Side-chain replacements in a nanobody designed against a phage protein

The target is a phage protein with this sequence: MAKYRKKPVEVEAFLFDVDPAPDWFIEKTNSREIVLGYEMDSVFCLIPTLEGQMYGSAGDYIIKGIQGEIYPCKADIFEATYEKVE

The starting nanobody, numbered sequentially along its chain like the target, is: QVQLQESGGGLVQAGGSLRLSCAASGNYLPKFGLGWYRQAPGKEREFVAAINRGLRTSYADSVKGRFTISRDNAKNTVYLQMNSLKPEDTAVYYCASTVRDYWGQGTQVTVSS

Backbone model:
Amino acid sequence: MAKYRKKPVEVEAFLFDVDPAPDWFIEKTNSREIVLGYEMDSVFCLIPTLEGQMYGSAGDYIIKGIQGEIYPCKADIFEATYEKVE
Amino acid sequence: QVQLQESGGGLVQAGGSLRLSCAASGNYLPKFGLGWYRQAPGKEREFVAAINRGLRTSYADSVKGRFTISRDNAKNTVYLQMNSLKPEDTAVYYCASTVRDYWGQGTQVTVSS
């Protein structure tokens, strides 16, 4: 079995509903391509991806990949696999 | 229709303090993060601080330690306590959504030296 190491890349990310969203996210919420919703005491966003519609909760990271793809990631997973540049 | 109404701006001496308020109406936007941005004459609008309904906060580096954002969910009101004010803090302060393109009218803060 061969072992592989992922090539290093830098992505843009922010904490949904904690950080101010960047323009590339705001454009999508304005157009409703990314749908914002709430239930009781929870808020969420629904993000279309190649794997289908993905669910982001407040405090998840929203990532813009190097190909421009937007997707959510749980904070503990993101913090275990990414580090802040500078 | 959602509205954001700022208050509490004014003229203050350097080293002084002000407290801004932002009252949010409607059922939709108060569920999400709200915050403060500011714009000085001839400069681009910049982020100041934000807080979500769960009381998690985010601050710009330039205001950390001097400004405190807080939120009263029962009143749908967000507050910005600004201490140790400097002339560089002079700007129009806007309440805004962190997740949508919704903005208040702004309130002027002027810090004289």

All structures here are predicted, and all binding outcomes are computed from them rather than measured.

1. The first candidate is V99L, in CDR3. In the parent, initially the starting design, V99 rests against target F16 and L36 and forms a backbone hydrogen bond with target T29. The replacement makes no appreciable difference to predicted binding and is not retained. Leucine gives up those contacts and reaches target F25 instead, apparently trading one hydrophobic partner for another.

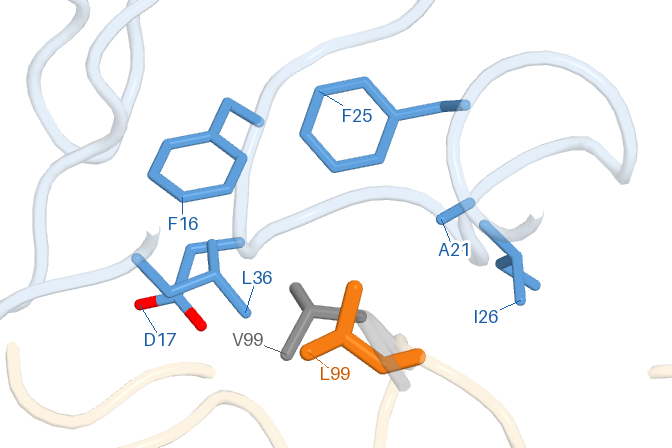
V99L near target F16, F25 and L36, with the old side chain in gray, the new one in orange and target residues in blue. Here and below, any dashes link polar atoms that lie close in one sampled model; the text follows the consensus of the predictions, so the two can differ.

2. Next is F32I+S58G. F32, in CDR1, lies against target D17, L36, G37 and V43, while S58, in CDR2, hydrogen-bonds to target D19. According to the prediction, the pair makes the binder far worse at holding the target. Isoleucine meets only target Y38 and V43, and glycine merely grazes target V18. Losing either the broad ring or the hydroxyl could be costly, and this candidate cannot separate them.

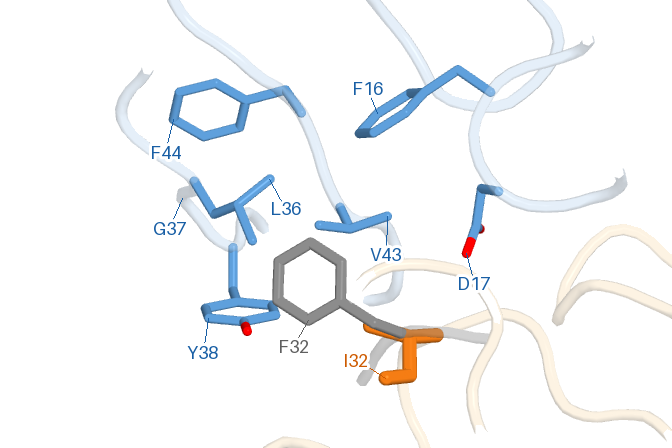
F32I beside target L36, G37, Y38 and V43.

3. Y28F+V99I alters a CDR1 tyrosine that touches target Y38, together with the valine beside target F16 and L36. In predicted binding, the advantage goes to the parent. I99 keeps the valine's contacts and adds target V43, but F28 has no stable partner, and binder F32 shifts from target L36, G37 and V43 toward Y38. That displacement may explain the loss, though either replacement could cause it.

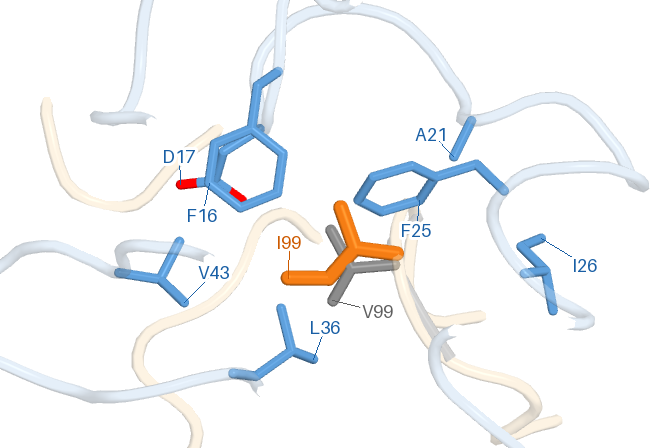
V99I among target F16, L36 and V43.

4. K31Y+R100Y replaces two basic residues. K31, in CDR1, contacts target Y38; R100, in CDR3, contacts target T29 and L36 and sits near the like charge of target R32. When the pair is modeled, the complex is essentially as stable as before, and the parent stands. Each tyrosine inherits its predecessor's packing partners, which suggests that neither contact needs a positive charge.

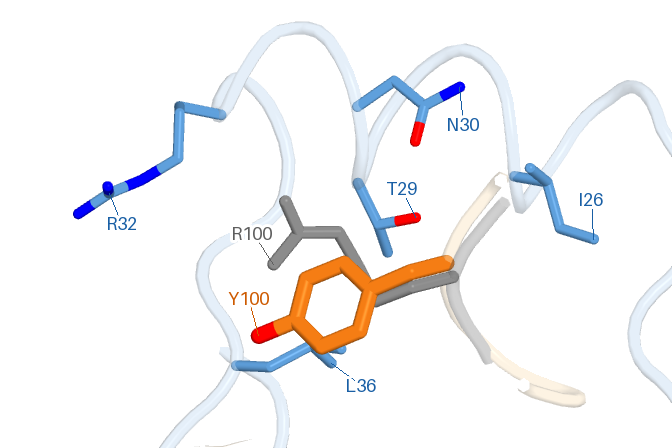
R100Y alongside target T29, R32 and L36.

5. A50L enlarges a CDR2 alanine that only brushes target V18. There is reason to expect much weaker binding from this candidate. Leucine reaches target D19 and P20, but binder T98 loses both its contact with P20 and its backbone hydrogen bond to target A21. The added bulk probably wedges this target loop away from CDR3.

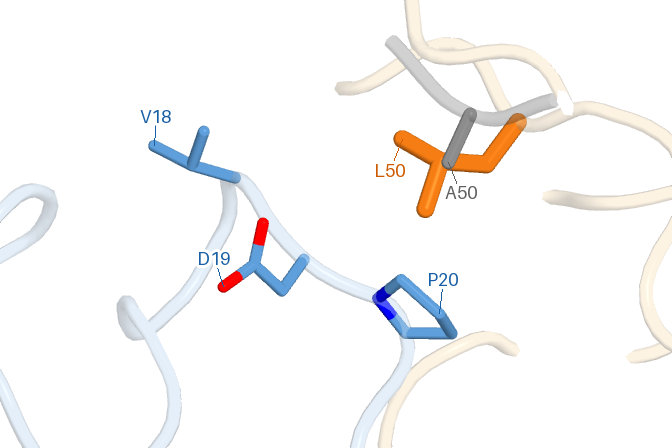
A50L facing target V18, D19 and P20.

6. Consider S58D, at the serine that hydrogen-bonds to target D19. It is predicted to hurt binding severely. The hydrogen bond disappears, leaving two carboxylates close together, and binder F32 and T98 lose some of their packing. Repulsion from this acidic target loop is the likely cause.

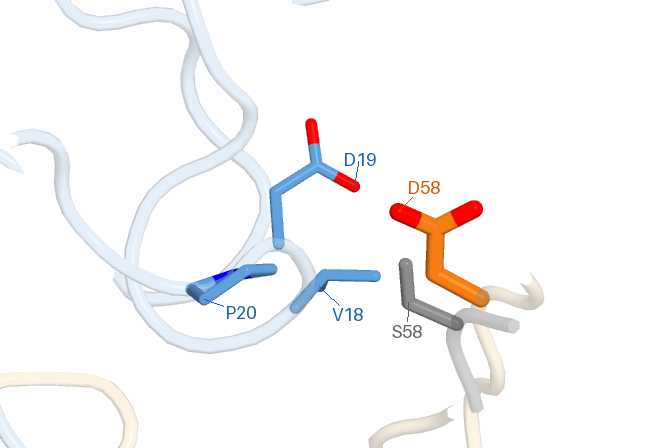
S58D next to target V18, D19 and P20.

7. F32Y adds a hydroxyl to the ring that spans target D17, L36, G37 and V43. The prediction makes this binder much poorer at holding the target. Of those partners tyrosine keeps only V43, and binder D101 loses its backbone hydrogen bond to target N30. This largely nonpolar site seems unable to take a polar tip without disturbing the surrounding interface.

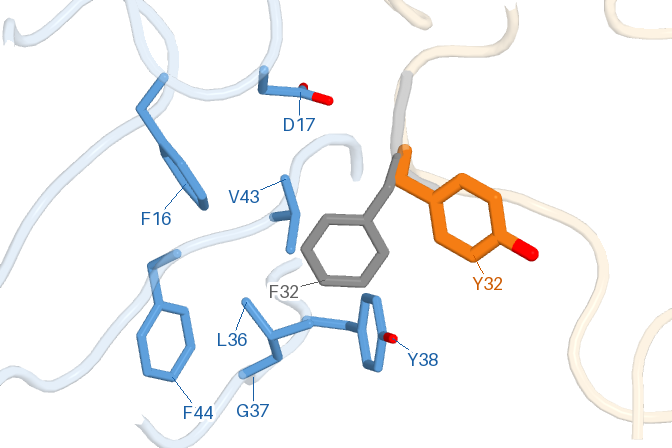
F32Y with target D17, L36, G37 and V43.

8. A50G removes the methyl group that lies at the edge of target V18. Compared on predicted binding, the parent comes out ahead. Glycine remains just as marginal a contact, while binder N52 loses its hydrogen bond to the backbone of target D17 and binder F32 leaves target L36 and G37. Alanine may be large enough to steady CDR2 yet small enough to avoid the crowding seen with leucine.

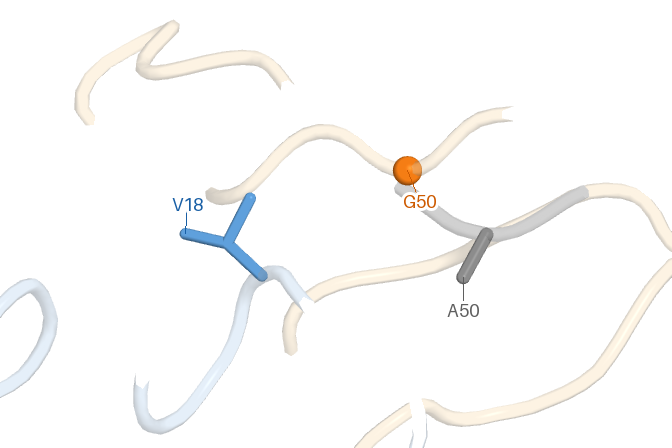
A50G opposite target V18.

9. R56Y exchanges a CDR2 arginine that leans on target V18. In the model, the replacement destabilizes the complex. Tyrosine touches the same valine and nothing else changes, so the contacts do not explain the result. The parent is still the starting design.

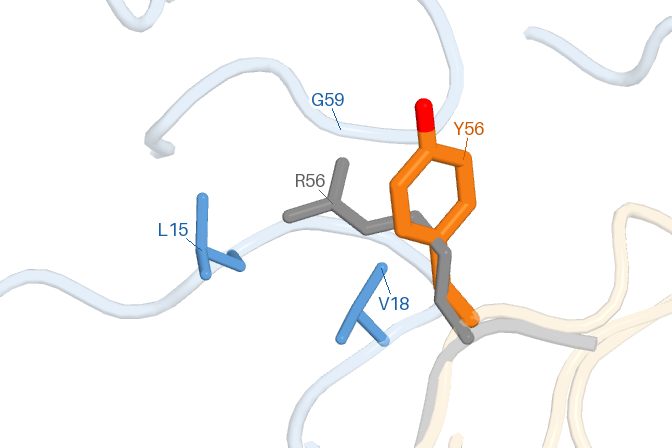
R56Y near target L15, V18 and G59.

10. P30I+K31H changes adjacent CDR1 residues: the proline has no consistent target contact, and the lysine touches target Y38. Binding is expected to be stronger, and this candidate becomes the parent. I30 likewise has no regular partner and H31 stays on Y38, but binder R100 gains a hydrogen bond to the backbone of target T29. Removing proline may let the loop settle differently, although the two effects are not separated here.

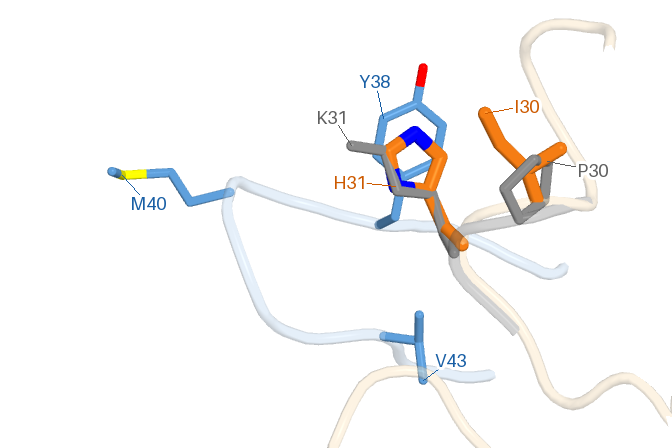
P30I+K31H in the vicinity of target Y38, M40 and V43.

11. Take R100S. In the new parent, R100 contacts target T29, N30 and L36, hydrogen-bonds to the first two, and remains close to target R32. The replacement helps predicted binding and is carried forward. Serine scarcely reaches the target, but binder Y28 gains contact with target G37, binder L29 meets target L36, and binder R53 hydrogen-bonds to target Y38. Relief of charge repulsion may contribute, but tyrosine also removed the charge without a gain in candidate 4, so smaller size may matter by letting other loops close in.

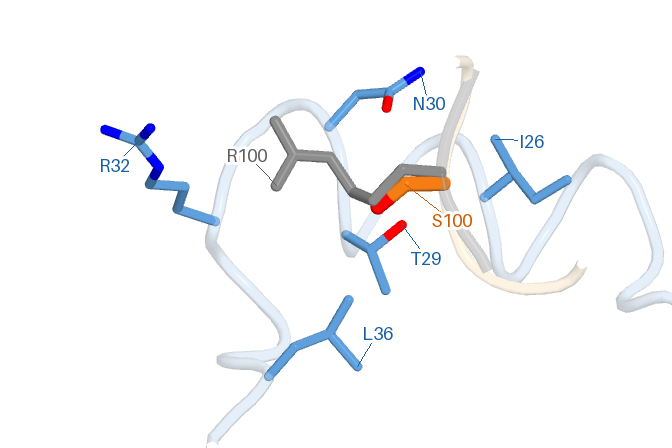
R100S beside target T29, N30, R32 and L36.

12. Y28V shortens a tyrosine that now lies along target L36, G37 and Y38 and hydrogen-bonds to the L36 backbone. By prediction, it leaves the binder worse at holding the target. Valine retains G37 and Y38 but loses L36 entirely, and binder R53 loses its hydrogen bond to target Y38. The position appears to benefit from tyrosine's reach and polar tip.

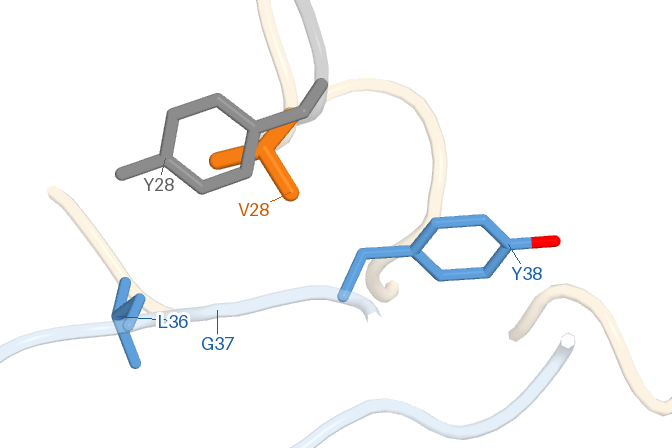
Y28V along target L36, G37 and Y38.

13. Y28F+D101S removes the hydroxyl from that same tyrosine and replaces the CDR3 aspartate whose backbone bonds to target N30. The computed binding comparison favors the parent. S101 keeps the backbone bond and adds another to N30, whereas F28 loses target G37 and the hydrogen bond to target L36. Binder L29 and R53 also shed contacts. The missing hydroxyl is a plausible cause, consistent with candidates 3 and 12, but it is not tested alone.

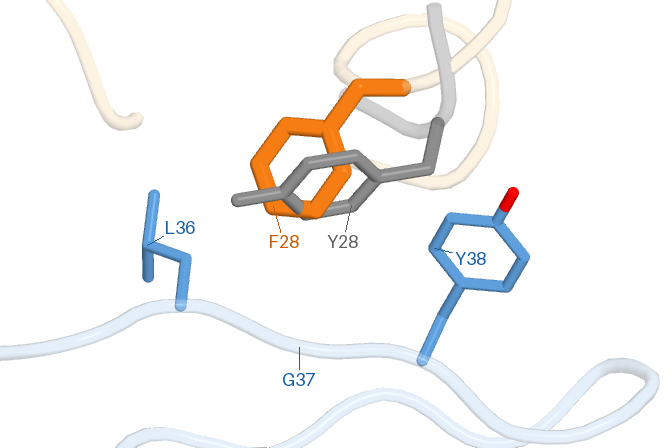
Y28F against target L36, G37 and Y38.

14. V99L returns in the current parent, where the valine touches target L36 and its backbone bonds to target T29. The modeled complex is about equally stable, so valine stays. Leucine keeps both interactions and adds target F16, D17 and F25, but binder Y28 lets go of target L36 and G37. Gains in CDR3 seem to be offset in CDR1.

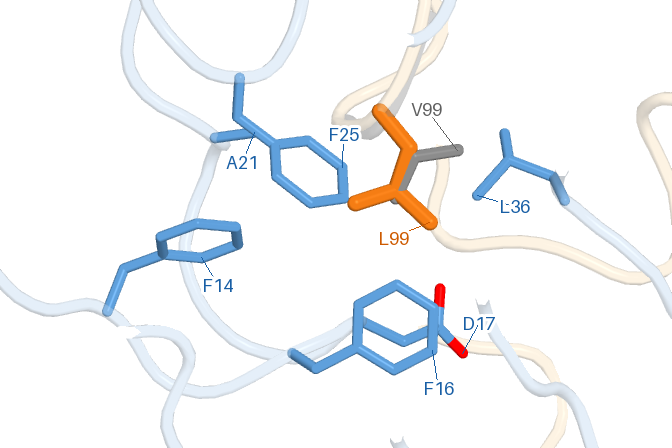
V99L amid target F16, D17, F25 and L36.

15. F32W enlarges the ring, which in this parent is surrounded by target F16, L36, G37 and V43. Weaker binding is to be expected. Tryptophan keeps all four partners and adds target Y38, yet binder Y28 loses target G37 and L36, including its hydrogen bond. The larger ring probably fits at its neighbor's expense.

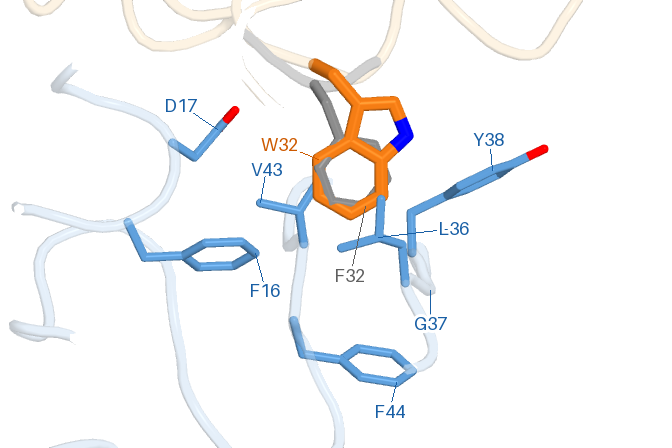
F32W surrounded by target F16, L36, G37, Y38 and V43.

16. Now consider H31N+F32Y, which alters the histidine on target Y38 and the phenylalanine among target F16, L36, G37 and V43. The pair does great harm to predicted binding. N31 still touches Y38, and Y32 even hydrogen-bonds to the backbone of target G37 and F44. However, binder R53 loses its hold on target Y38 and its salt bridge to target D41. Tyrosine is the likelier cause, since it was very costly alone in candidate 7, though asparagine may contribute.

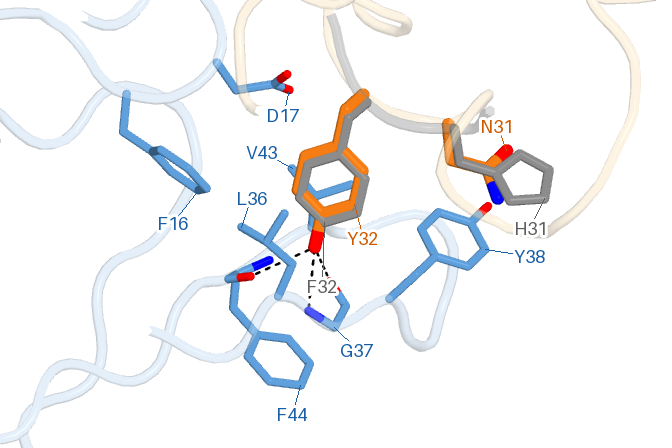
H31N+F32Y near target G37, Y38, V43 and F44.

17. H31K restores the original lysine at the position facing target Y38. According to the prediction, the binder holds the target about as well as before, and histidine is kept. Lysine makes the same contact, and binder V99 picks up target F16. This points to P30I as the source of the gain in candidate 10, with the caveat that position 100 has since changed.

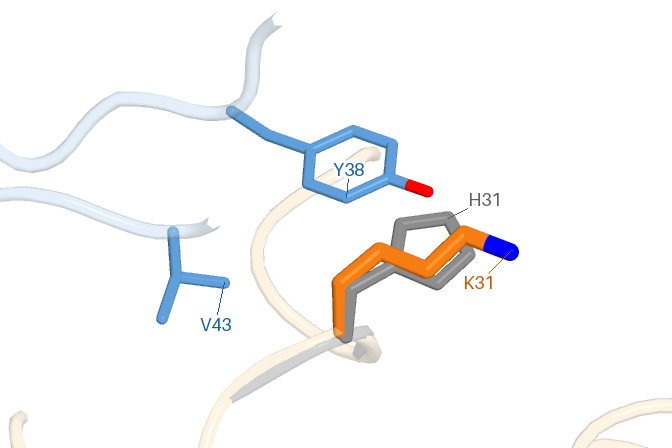
H31K beside target Y38 and V43.

18. T98I replaces a CDR3 threonine that touches target P20 and shares a backbone-to-backbone hydrogen bond with target A21. In predicted binding, the candidate has the advantage and becomes the parent. Isoleucine preserves both interactions and extends to target D17 and V18, while binder V99 gains target F16 and D17. A larger, nonpolar side chain with threonine's branching probably fills the space along this loop without disturbing the backbone.

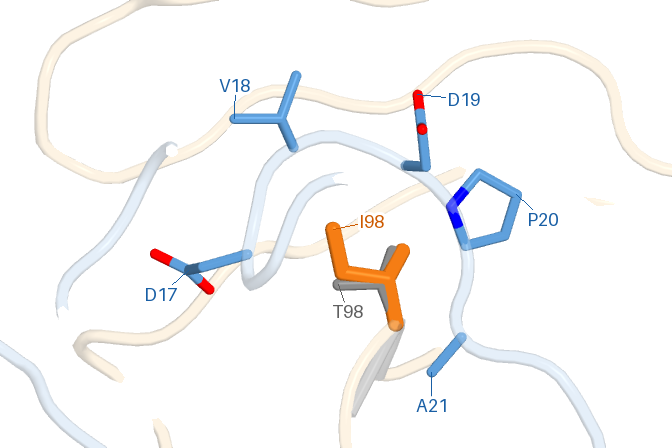
T98I against target D17, V18, P20 and A21.

The best design overall carries P30I+K31H+R100S+T98I. It is predicted to bind far better than the starting design, and its interface is modeled with confidence.

Its sequence is: QVQLQESGGGLVQAGGSLRLSCAASGNYLIHFGLGWYRQAPGKEREFVAAINRGLRTSYADSVKGRFTISRDNAKNTVYLQMNSLKPEDTAVYYCASIVSDYWGQGTQVTVSS

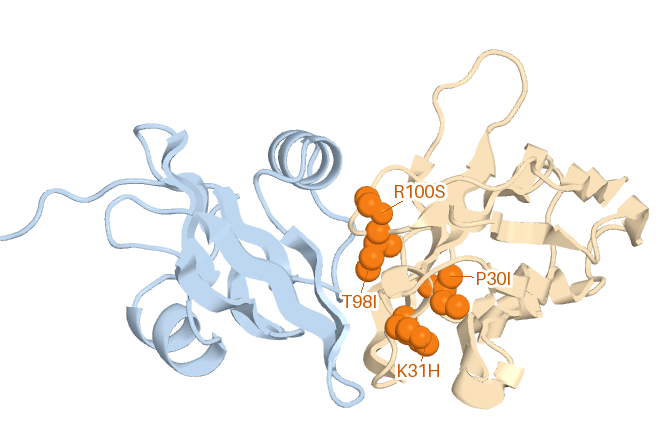
The whole final complex, with the target in pale blue, the binder in pale orange and the side chains that differ from the start as orange spheres.

The predictions favor a binder that covers two neighboring regions of the target. The first comprises target F16, L36, G37, Y38 and V43. It is best served by phenylalanine at binder position 32, tyrosine at 28 to bond with the target backbone, and valine or leucine at 99. Histidine and lysine both suit position 31, with isoleucine beside it at 30, and binder R53 links target Y38 and D41.

The second is the target loop from D17 to A21. Here the models favor isoleucine at binder position 98, alanine at 50, arginine at 56 and a neutral hydrogen-bonding serine at 58. Binder F47 covers target P20, and binder G33 and N52 bond to target D17. Along the nearby target helix, the backbones of binder V99 and D101 hold target T29 and N30, and a small serine is preferred at 100.

The predictions argue against tyrosine or tryptophan at binder position 32, shortening Y28, leucine or glycine at 50, tyrosine at 56, and a negative charge facing target D19. Added contacts tend not to pay when they displace those made by other binder residues.